Editing a minibinder against YceD

The target was YceD, the large ribosomal RNA subunit accumulation protein, from an unclassified betaproteobacterium. The binder was an 83-residue miniprotein.

Target sequence: MLQPAAIDGLAFARSAGVLKGRLGMESLPRLAQSGCSGSVVDFVLTGEINERGKPGLRLAVDGSVRLQCQRCLGNLDLSLRLEARLELAASEAEILAADDDMERVVAGREMRVAALVEDEVLLALPMVPKHEQCSAAAGLGADTKPSAFQALATLKKRSLSGG

Starting binder sequence: MYRLEYRTPFGELLLRKYSKAKTEREAFKELIELAAKLLSPDGRKYYDEYGGGFIYLFEDEEPVAVALVDFNSPGRIRTRKLR

Backbone model:
Amino acid sequence: MLQPAAIDGLAFARSAGVLKGRLGMESLPRLAQSGCSGSVVDFVLTGEINERGKPGLRLAVDGSVRLQCQRCLGNLDLSLRLEARLELAASEAEILAADDDMERVVAGREMRVAALVEDEVLLALPMVPKHEQCSAAAGLGADTKPSAFQALATLKKRSLSGG
Amino acid sequence: MYRLEYRTPFGELLLRKYSKAKTEREAFKELIELAAKLLSPDGRKYYDEYGGGFIYLFEDEEPVAVALVDFNSPGRIRTRKLR
């Protein structure tokens, strides 16, 4: 098990810290809970002061995830090459007040690095993982809708209440 | 027209909320506000019952943004614009 590598976000950014590593499924439990059956990723986390003069984090993630196709139930392997630049905010209110395209996160004194990597991967997952071409699995039937998210507004106005 | 949909990691719809926002910026703020509410103690029961999940922001039928609902996210509220 990886020892908890955590950073003080603001201190790491201001010192231009650099952390590198490789994470497997044992370090990415939220991916397992999201239906991922395998993953190995390499990451580079870098502290910086950005163009606005604000503390930030750069995170690069390269690797792969194995998901289950929701049409055929077979393995779906996705390659990942992710880059994120995150500006550190003092509060959620600062995030809400911003009027630009900068991604922001609230700075913490114990921001776990594996969890930051896991967040990036989770946010990169497709809404409904499916192969481009495949047949519906037995038990799902041919009547399974091709894209649940593309039909959501018309089908789901009657949410939990059926209303 | 904008709407928010909170879904399990496996795509099951847990909550749908239609928005009166007139702009994508207003709708995105509503996404962040809902994420904050679901990441508060008031939202813990959904997390305990269904696990973490995602809130999607749609404009008509197009996904515009997503928020991660996970109490283990170190940055509190994590969102990503999809367009």
């Amino acid at each position: 098990m990886l020892q908890p590598a955590a950073i003080d976000g603001l201190a790491f950014a201001r010192s231009a810290g650099v952390l590198k590593g490789r994470l497997g499924m044992e370090s990415l439990p939220r991916l397992a809970q999201s239906g991922c059956s395998g993953s190995v990723v390499d990451f580079v986390l870098t502290g910086e002061i950005n163009e606005r003069g604000k503390p930030g984090l750069r995170l690069a993630v390269d690797g792969s995830v194995r998901l289950q196709c929701q049409r055929c139930l077979g393995n779906l392997d996705l390659s990942l090459r992710l880059e994120a630049r995150l500006e550190l905010a003092a509060s959620e209110a600062e995030i809400l007040a911003a009027d630009d395209d900068m991604e922001r996160v609230v700075a913490g004194r114990e921001m776990r690095v594996a969890a930051l990597v896991e967040d990036e991967v989770l946010l990169a997952l497709p809404m409904v993982p499916k192969h481009e071409q495949c047949s519906a699995a037995a038990g799902l039937g041919a009547d399974t809708k091709p894209s649940a998210f593309q039909a959501l507004a018309t089908l789901k106005k009657r949410s939990l209440s059926g209303g | 027209m904008y709407r928010l949909e909170y879904r399990t990691p496996f795509g099951e719809l847990l909550l749908r909320k239609y928005s009166k926002a007139k702009t994508e910026r207003e709708a995105f703020k509503e996404l962040i506000e809902l994420a904050a509410k679901l990441l508060s103690p008031d939202g813990r029961k959904y997390y305990d019952e269904y696990g973490g999940g995602f809130i999607y922001l749609f404009e008509d039928e197009e996904p515009v943004a997503v928020a991660l609902v996970d109490f283990n996210s170190p940055g509190r509220i994590r969102t990503r614009k999809l367009r």

The site on the target included a helix carrying Asp119, Glu120, Leu122 and Leu123, with Met127 in the loop beyond it. It also took in the region around Arg30 and Ser34, a helix bearing Glu92 and Leu96, and an acidic loop running from Asp99 to Glu103.

Every structure and effect described here came from a computed prediction of the interface, and none was measured. Each design was made from the current lead, initially the starting binder, and compared with it. All edits were in the binder.

Design 1. Changing asparagine 72 to tyrosine left the modelled interaction about the same. In its loop, Asn72 had only grazed the target's Arg30, Arg112 and Ala115, and the larger ring found no lasting partner. The binder moved, costing its Ser73 a hydrogen bond to target Asp119 and its Pro74 the contacts with target Ala115 and Leu116. These loop contacts appeared dispensable, and the edit was not kept.

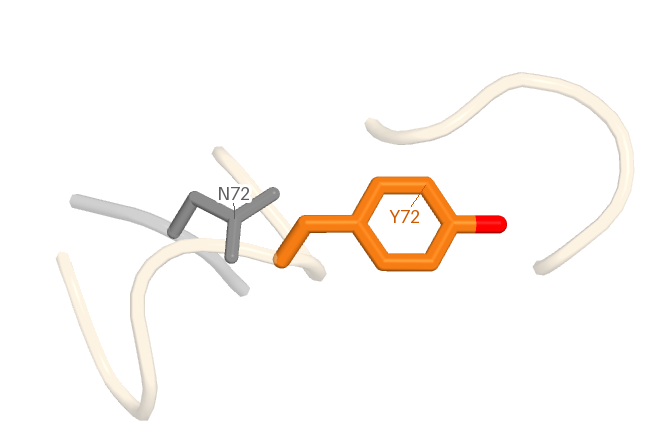
Asparagine 72 to tyrosine, with the old binder overlaid on the new pose and no target residue near enough to draw; close-ups show old side chains in gray, new ones in orange and target residues in blue. The close-ups each come from a single predicted structure, whose polar contacts are dashed; some don't hold up in repeat predictions, and the text doesn't count them.

Design 2. The edit of glutamate 61 to tryptophan made no appreciable difference to the calculation. Neither side chain at this loop position kept in touch with the target. Tryptophan can bury a large surface, but only where it has something to lie against. The lead was unchanged.

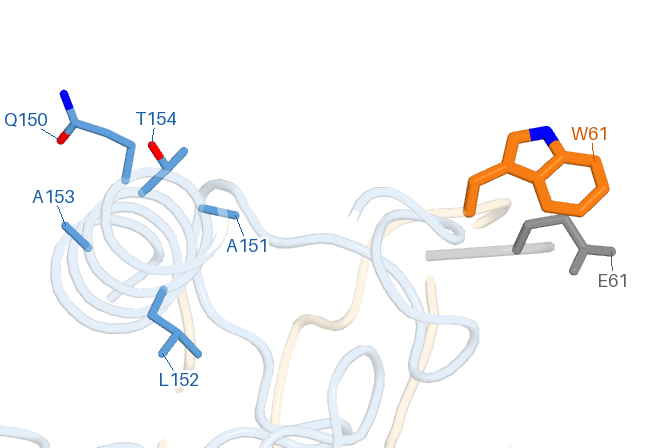
Glutamate 61 to tryptophan, with target residues Gln150 to Thr154.

Design 3. Three edits, asparagine 72 to glutamine, serine 73 to threonine and arginine 80 to lysine, together had a neutral predicted effect. With the binder repositioned, its Gln72 hydrogen-bonded to target Gln33, while Thr73 lost the bond that serine had made to Asp119. On the last strand, Lys80 preserved arginine's salt bridges to target Glu103 and Glu120 and its contact with Leu123, adding a hydrogen bond to the backbone of Glu83. Either positive side chain seemed to suit this acidic patch. Gains and losses may have cancelled, and none of the edits was retained.

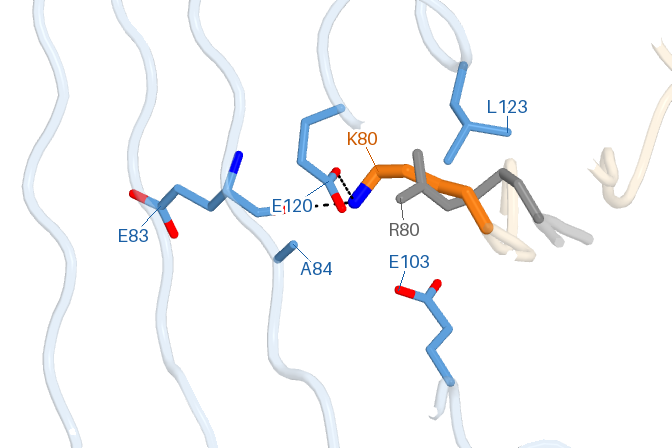
Arginine 80 to lysine, with target Glu83, Ala84, Glu103, Glu120 and Leu123.

Design 4. Combining arginine 25 to lysine, glutamate 33 to arginine and arginine 76 to glycine neither strengthened nor weakened the modelled interaction noticeably. In the binder's helix, position 25 lost its salt bridge to target Asp99, and position 33 slipped almost clear of target Leu96. Glycine at loop position 76 gave up a salt bridge to Glu92 and contact with Val106. As the binder resettled, however, its Lys29 paired with Asp99, perhaps offsetting part of the loss. The lead stayed as it was.

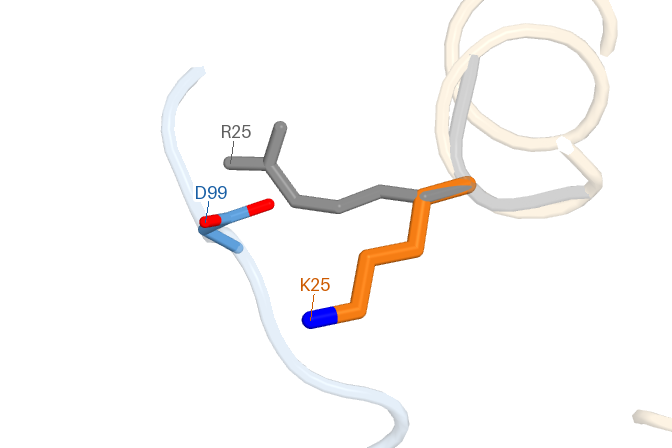
Arginine 25 to lysine beside target Asp99, with the old binder overlaid on the new pose.

Design 5. With tyrosine 56 changed to leucine, the modelled interaction got weaker. Tyr56 had extended from the binder's third strand to rest against target Met127, a contact that leucine did not sustain. The binder also moved, and its Phe54 came away from target Leu122. Methionine sits well against aromatic rings, so the likely lesson was that this position needed the reach and flat face of a ring, beyond simple hydrophobicity. Tyrosine was kept.

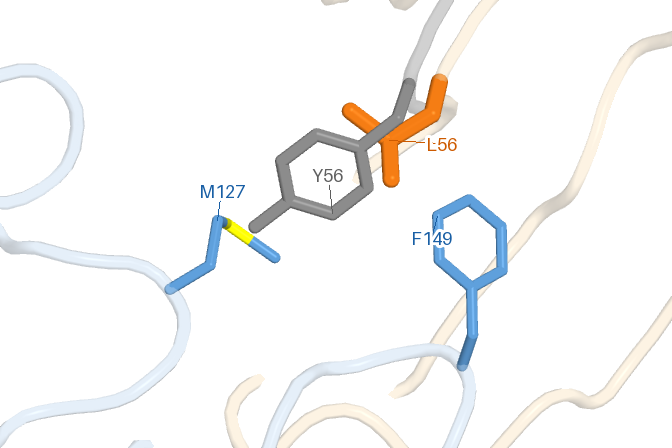
Tyrosine 56 to leucine, with target Met127 and Phe149.

Design 6. The calculation was indifferent to changing tyrosine 18 to phenylalanine. This residue on the second strand had no persistent contact with the target in either form, so removing its hydroxyl group took nothing evident from the interface. The edit was set aside.

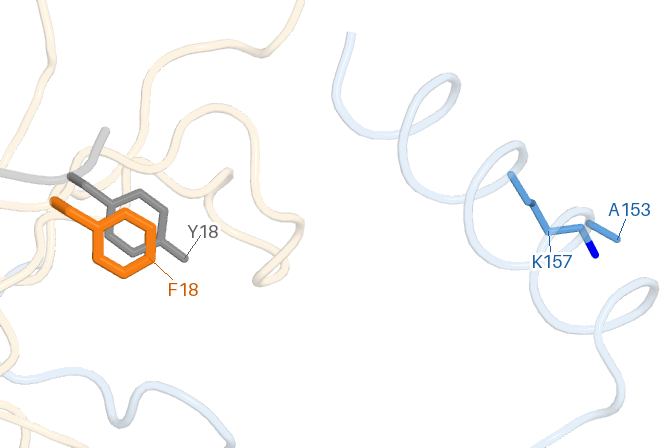
Tyrosine 18 to phenylalanine, with target Ala153 and Lys157.

Design 7. Changing serine 73 to glutamine held the modelled interaction roughly level. The longer side chain lost the hydrogen bond to target Asp119 and merely brushed Arg112 and Ala115. In the altered arrangement, binder Pro74 left target Met111, Ala115 and Leu116, while binder Arg76 formed a salt bridge with Asp119. As in designs 1 and 3, this loop could apparently trade contacts at little cost. The lead kept its serine.

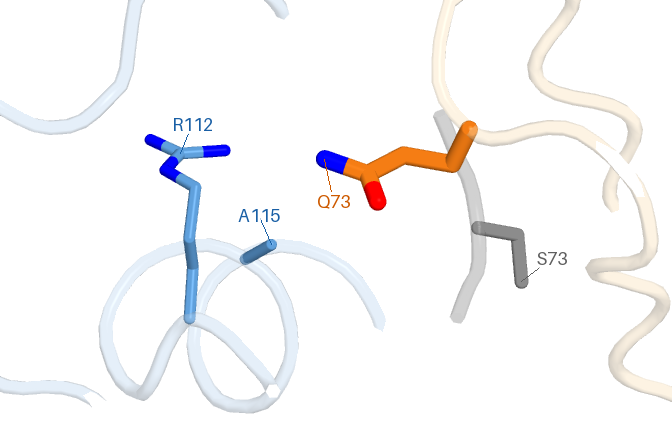
Serine 73 to glutamine, with target Arg112 and Ala115 and the old binder overlaid on the new pose.

Design 8. The edit of phenylalanine 10 to tyrosine was neither favored nor disfavored by the calculation. Phe10, in an early loop, had lain against target Ser34 and Gly35, whereas tyrosine leaned on Gln33. One ring contact seemed to substitute for another, and the edit was not carried forward.

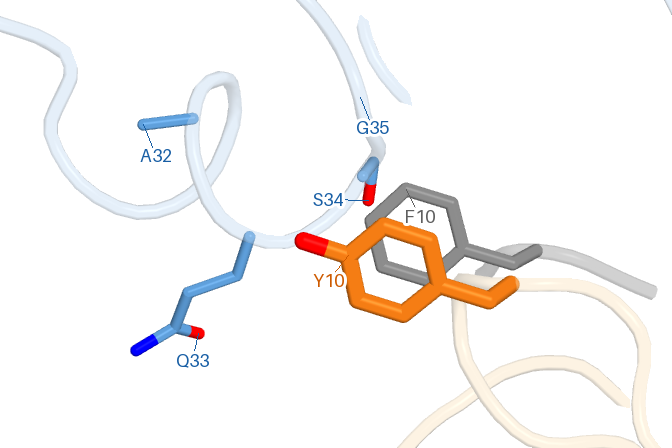
Phenylalanine 10 to tyrosine, with target Ala32, Gln33, Ser34 and Gly35.

Design 9. The combination of arginine 16 to proline, alanine 36 to serine and arginine 80 to lysine was disfavored by the calculation. Position 16 had no stable contact with the target before or after. In the helix, Ala36 had skimmed target Glu92, and serine met Leu96 instead. Lys80 again held the salt bridges to Glu103 and Glu120. The binder moved and its Ser73 and Pro74 lost contacts, but similar losses had been harmless earlier, so the contacts did not explain the result. Proline lacks a backbone amide hydrogen and may have disturbed the second strand, although no design tested it alone. All three edits were dropped.

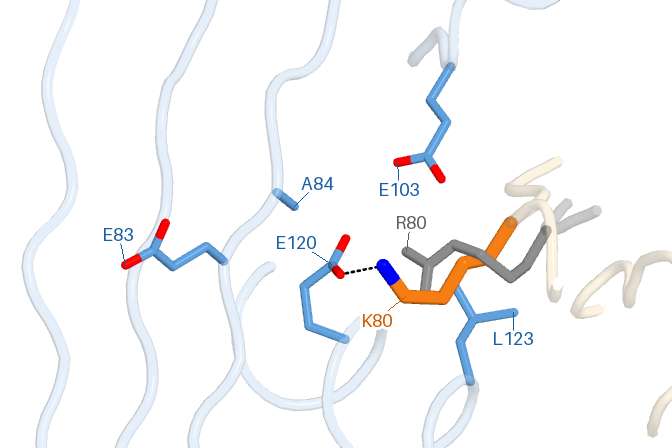
Arginine 80 to lysine, with target Glu83, Ala84, Glu103, Glu120 and Leu123.

Design 10. Changing leucine 68 to arginine weakened the modelled interaction. From the fourth strand, Leu68 had nestled against Asp119, Leu122 and Leu123 on the target helix. Arginine lost that fit and brought its positive charge near the target's Arg30. The binder was displaced, and its Asp70 no longer lay against Arg30. Despite the nearby aspartate, this spot appeared to call for a compact nonpolar side chain, and charge repulsion probably added to the cost. Leucine remained in the lead.

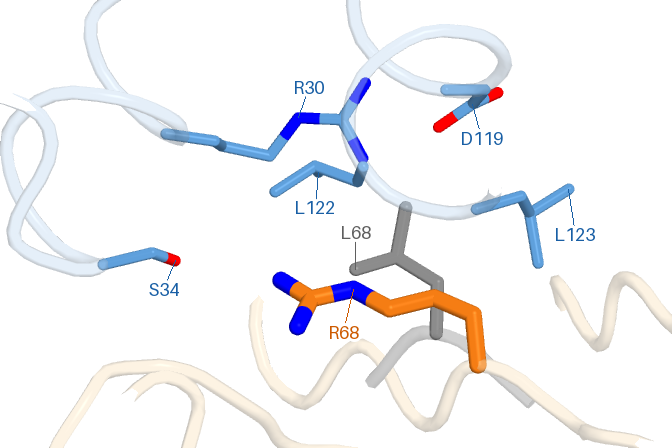
Leucine 68 to arginine, with target Arg30, Ser34, Asp119, Leu122 and Leu123.

Design 11. Tried alone, arginine 25 to lysine produced no real change in the modelled interaction. The binder adjusted its position, but lysine kept both the close contact and the salt bridge with target Asp99 and added a hydrogen bond to its backbone. That extra bond brought no evident benefit, and the edit was not adopted.

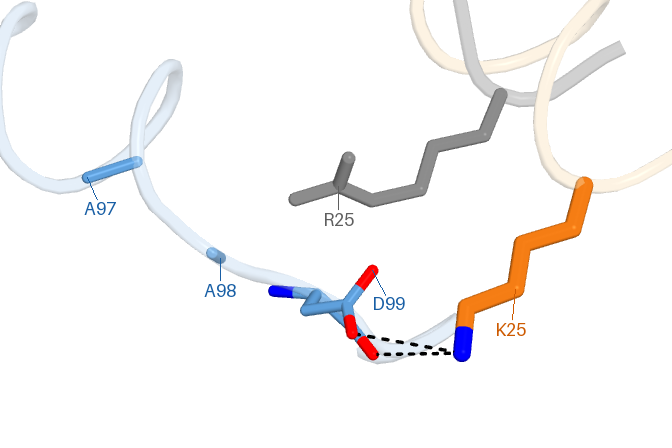
Arginine 25 to lysine, with target Ala97, Ala98 and Asp99.

Design 12. When phenylalanine 10 to proline, tyrosine 56 to glutamine and leucine 68 to glutamine were combined, the modelled interaction became weaker. Pro10 made only glancing contact with target Gln33 and Ser34. Gln56 still reached Met127, and Gln68 still met Leu122 and Leu123, though no longer Asp119. The binder's movement also put its Asp70 near the similarly charged Asp119. Polar amides probably served these nonpolar target residues poorly even while touching them. That reading agreed with designs 5 and 10, but no single edit could be blamed, and the set was discarded.

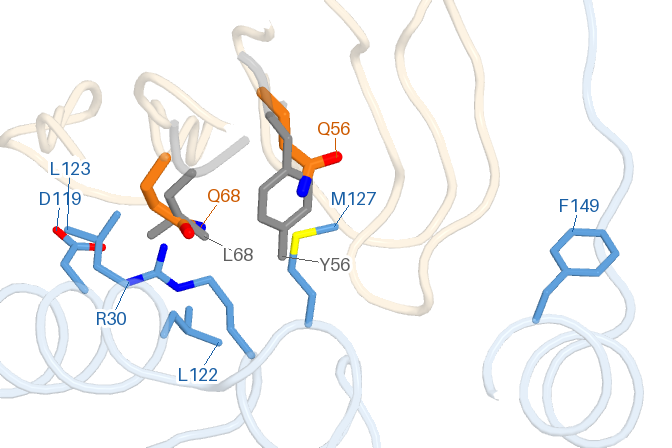
Leucine 68 to glutamine and tyrosine 56 to glutamine, with target Arg30, Asp119, Leu122, Leu123, Met127 and Phe149.

Design 13. With proline 9 changed to lysine, the modelled interaction got stronger. Both residues rested against target Ser34 from the early loop, so the local contact did not account for the gain. The differences lay elsewhere: binder Phe28 reached target Asp101, and the backbone of binder Lys81 hydrogen-bonded to Glu103, while the salt bridges from binder Arg25 to Asp99 and Arg80 to Glu103 disappeared. Removing proline may have relaxed the loop, or the added positive charge may have suited a largely acidic site. This design became the current lead.

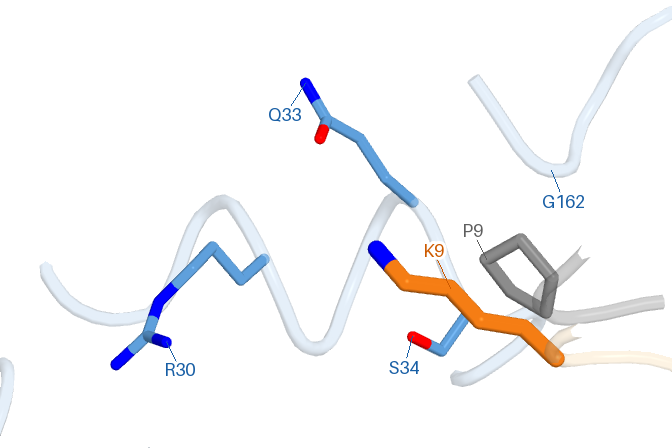
Proline 9 to lysine, with target Arg30, Gln33, Ser34 and Gly162.

Design 14. The calculation favored the joint edits of arginine 25 to valine, phenylalanine 28 to tyrosine and glycine 52 to leucine. In the current lead, Arg25 had lain against target Asp100, and valine kept that contact without a charge. Tyr28, on the same helix, stayed against Asp101 and added a hydrogen bond to the backbone of Met102, plausibly through its new hydroxyl. Leu52 reached target Arg30 from a loop where glycine had offered no side chain. The binder also reseated, bringing its Arg7 against Met127 and its Lys29 into a salt bridge with Asp99, although its Glu24 ended up near the negative Asp101. The new hydrogen bond and added contact surface were reasonable sources of the gain, but their shares could not be separated. All three edits joined Lys9 in the new lead.

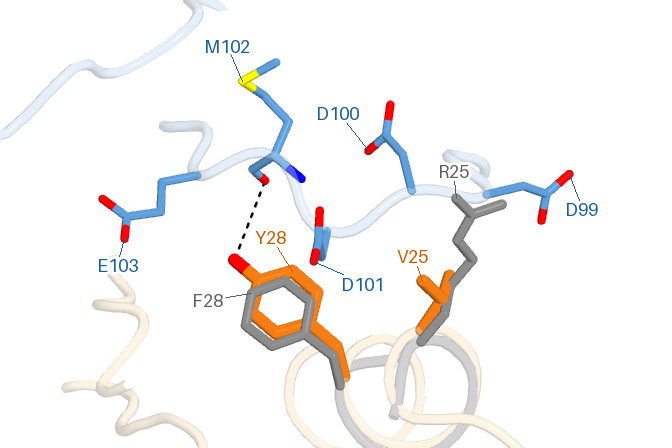
Phenylalanine 28 to tyrosine and arginine 25 to valine, with target residues Asp99 to Glu103.

Design 15. After the edit of lysine 81 to arginine, the modelled interaction was essentially unchanged. On the last strand, arginine preserved the salt bridge to target Asp101 and the backbone hydrogen bond to Glu103, but fitted less closely against those residues. Binder Tyr28 lost its bond to Met102 and binder Phe54 its contact with Leu123, which cautioned against crediting design 14 to that hydrogen bond alone. Lysine was retained.

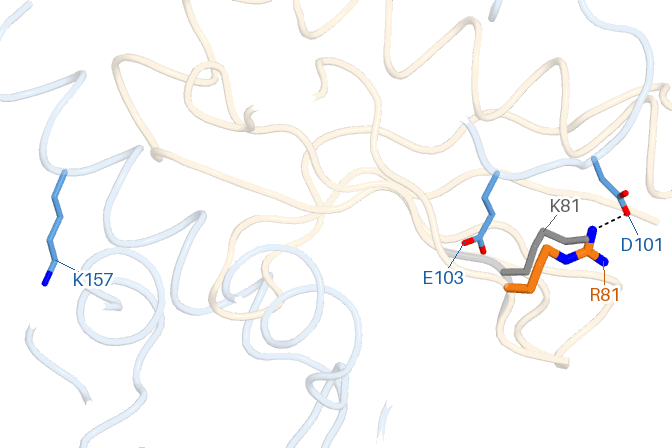
Lysine 81 to arginine, with target Asp101, Glu103 and Lys157.

The best design overall was design 14, carrying proline 9 to lysine, arginine 25 to valine, phenylalanine 28 to tyrosine and glycine 52 to leucine. Its modelled interaction was far stronger than that of the starting binder, and its interface was predicted with confidence.

Final binder sequence: MYRLEYRTKFGELLLRKYSKAKTEVEAYKELIELAAKLLSPDGRKYYDEYGLGFIYLFEDEEPVAVALVDFNSPGRIRTRKLR

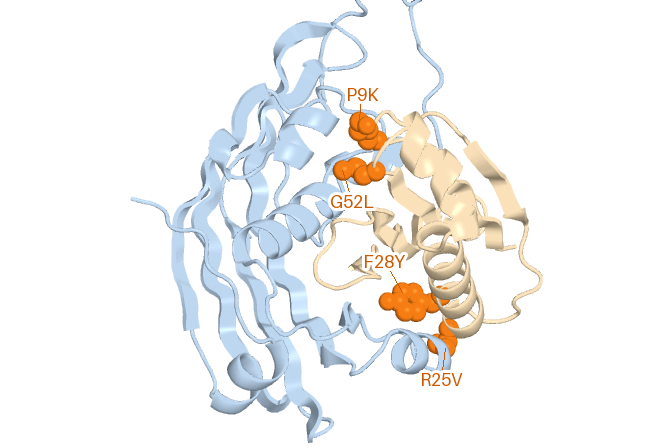
The whole final complex, with the target in pale blue, the binder in pale orange and the side chains that differ from the start as orange spheres.

For this target, the predictions favored a nonpolar strand surface at the heart of the interface. Binder Leu68, Phe54 and Val66 covered the target's Leu122 and Leu123, and the ring of Tyr56 met Met127 and Phe149. Single edits supported a compact hydrophobic residue at 68 and an aromatic one at 56. Binder Ile32 and Ala36 supplied further nonpolar contact at target Leu96.

Around this core, the favored model paired opposite charges: binder Arg78 and Arg80 with target Glu120, Lys81 with Asp101, Lys29 with Asp99, Arg76 with Glu92, and Asp70 with Arg30. Lysine and arginine both appeared acceptable at 80 and 81. Binder Gly75 added a backbone hydrogen bond to the backbone of target Val106. The calculation preferred lysine to proline at 9, and favored Val25, Tyr28 and Leu52 as a set.

The predictions argued against shrinking the side chain at 56, placing a positive charge at 68 near target Arg30 and, less certainly, putting polar residues at those positions or proline in the second strand. The edits tried at 18, 61, 72 and 73 brought no predicted gain.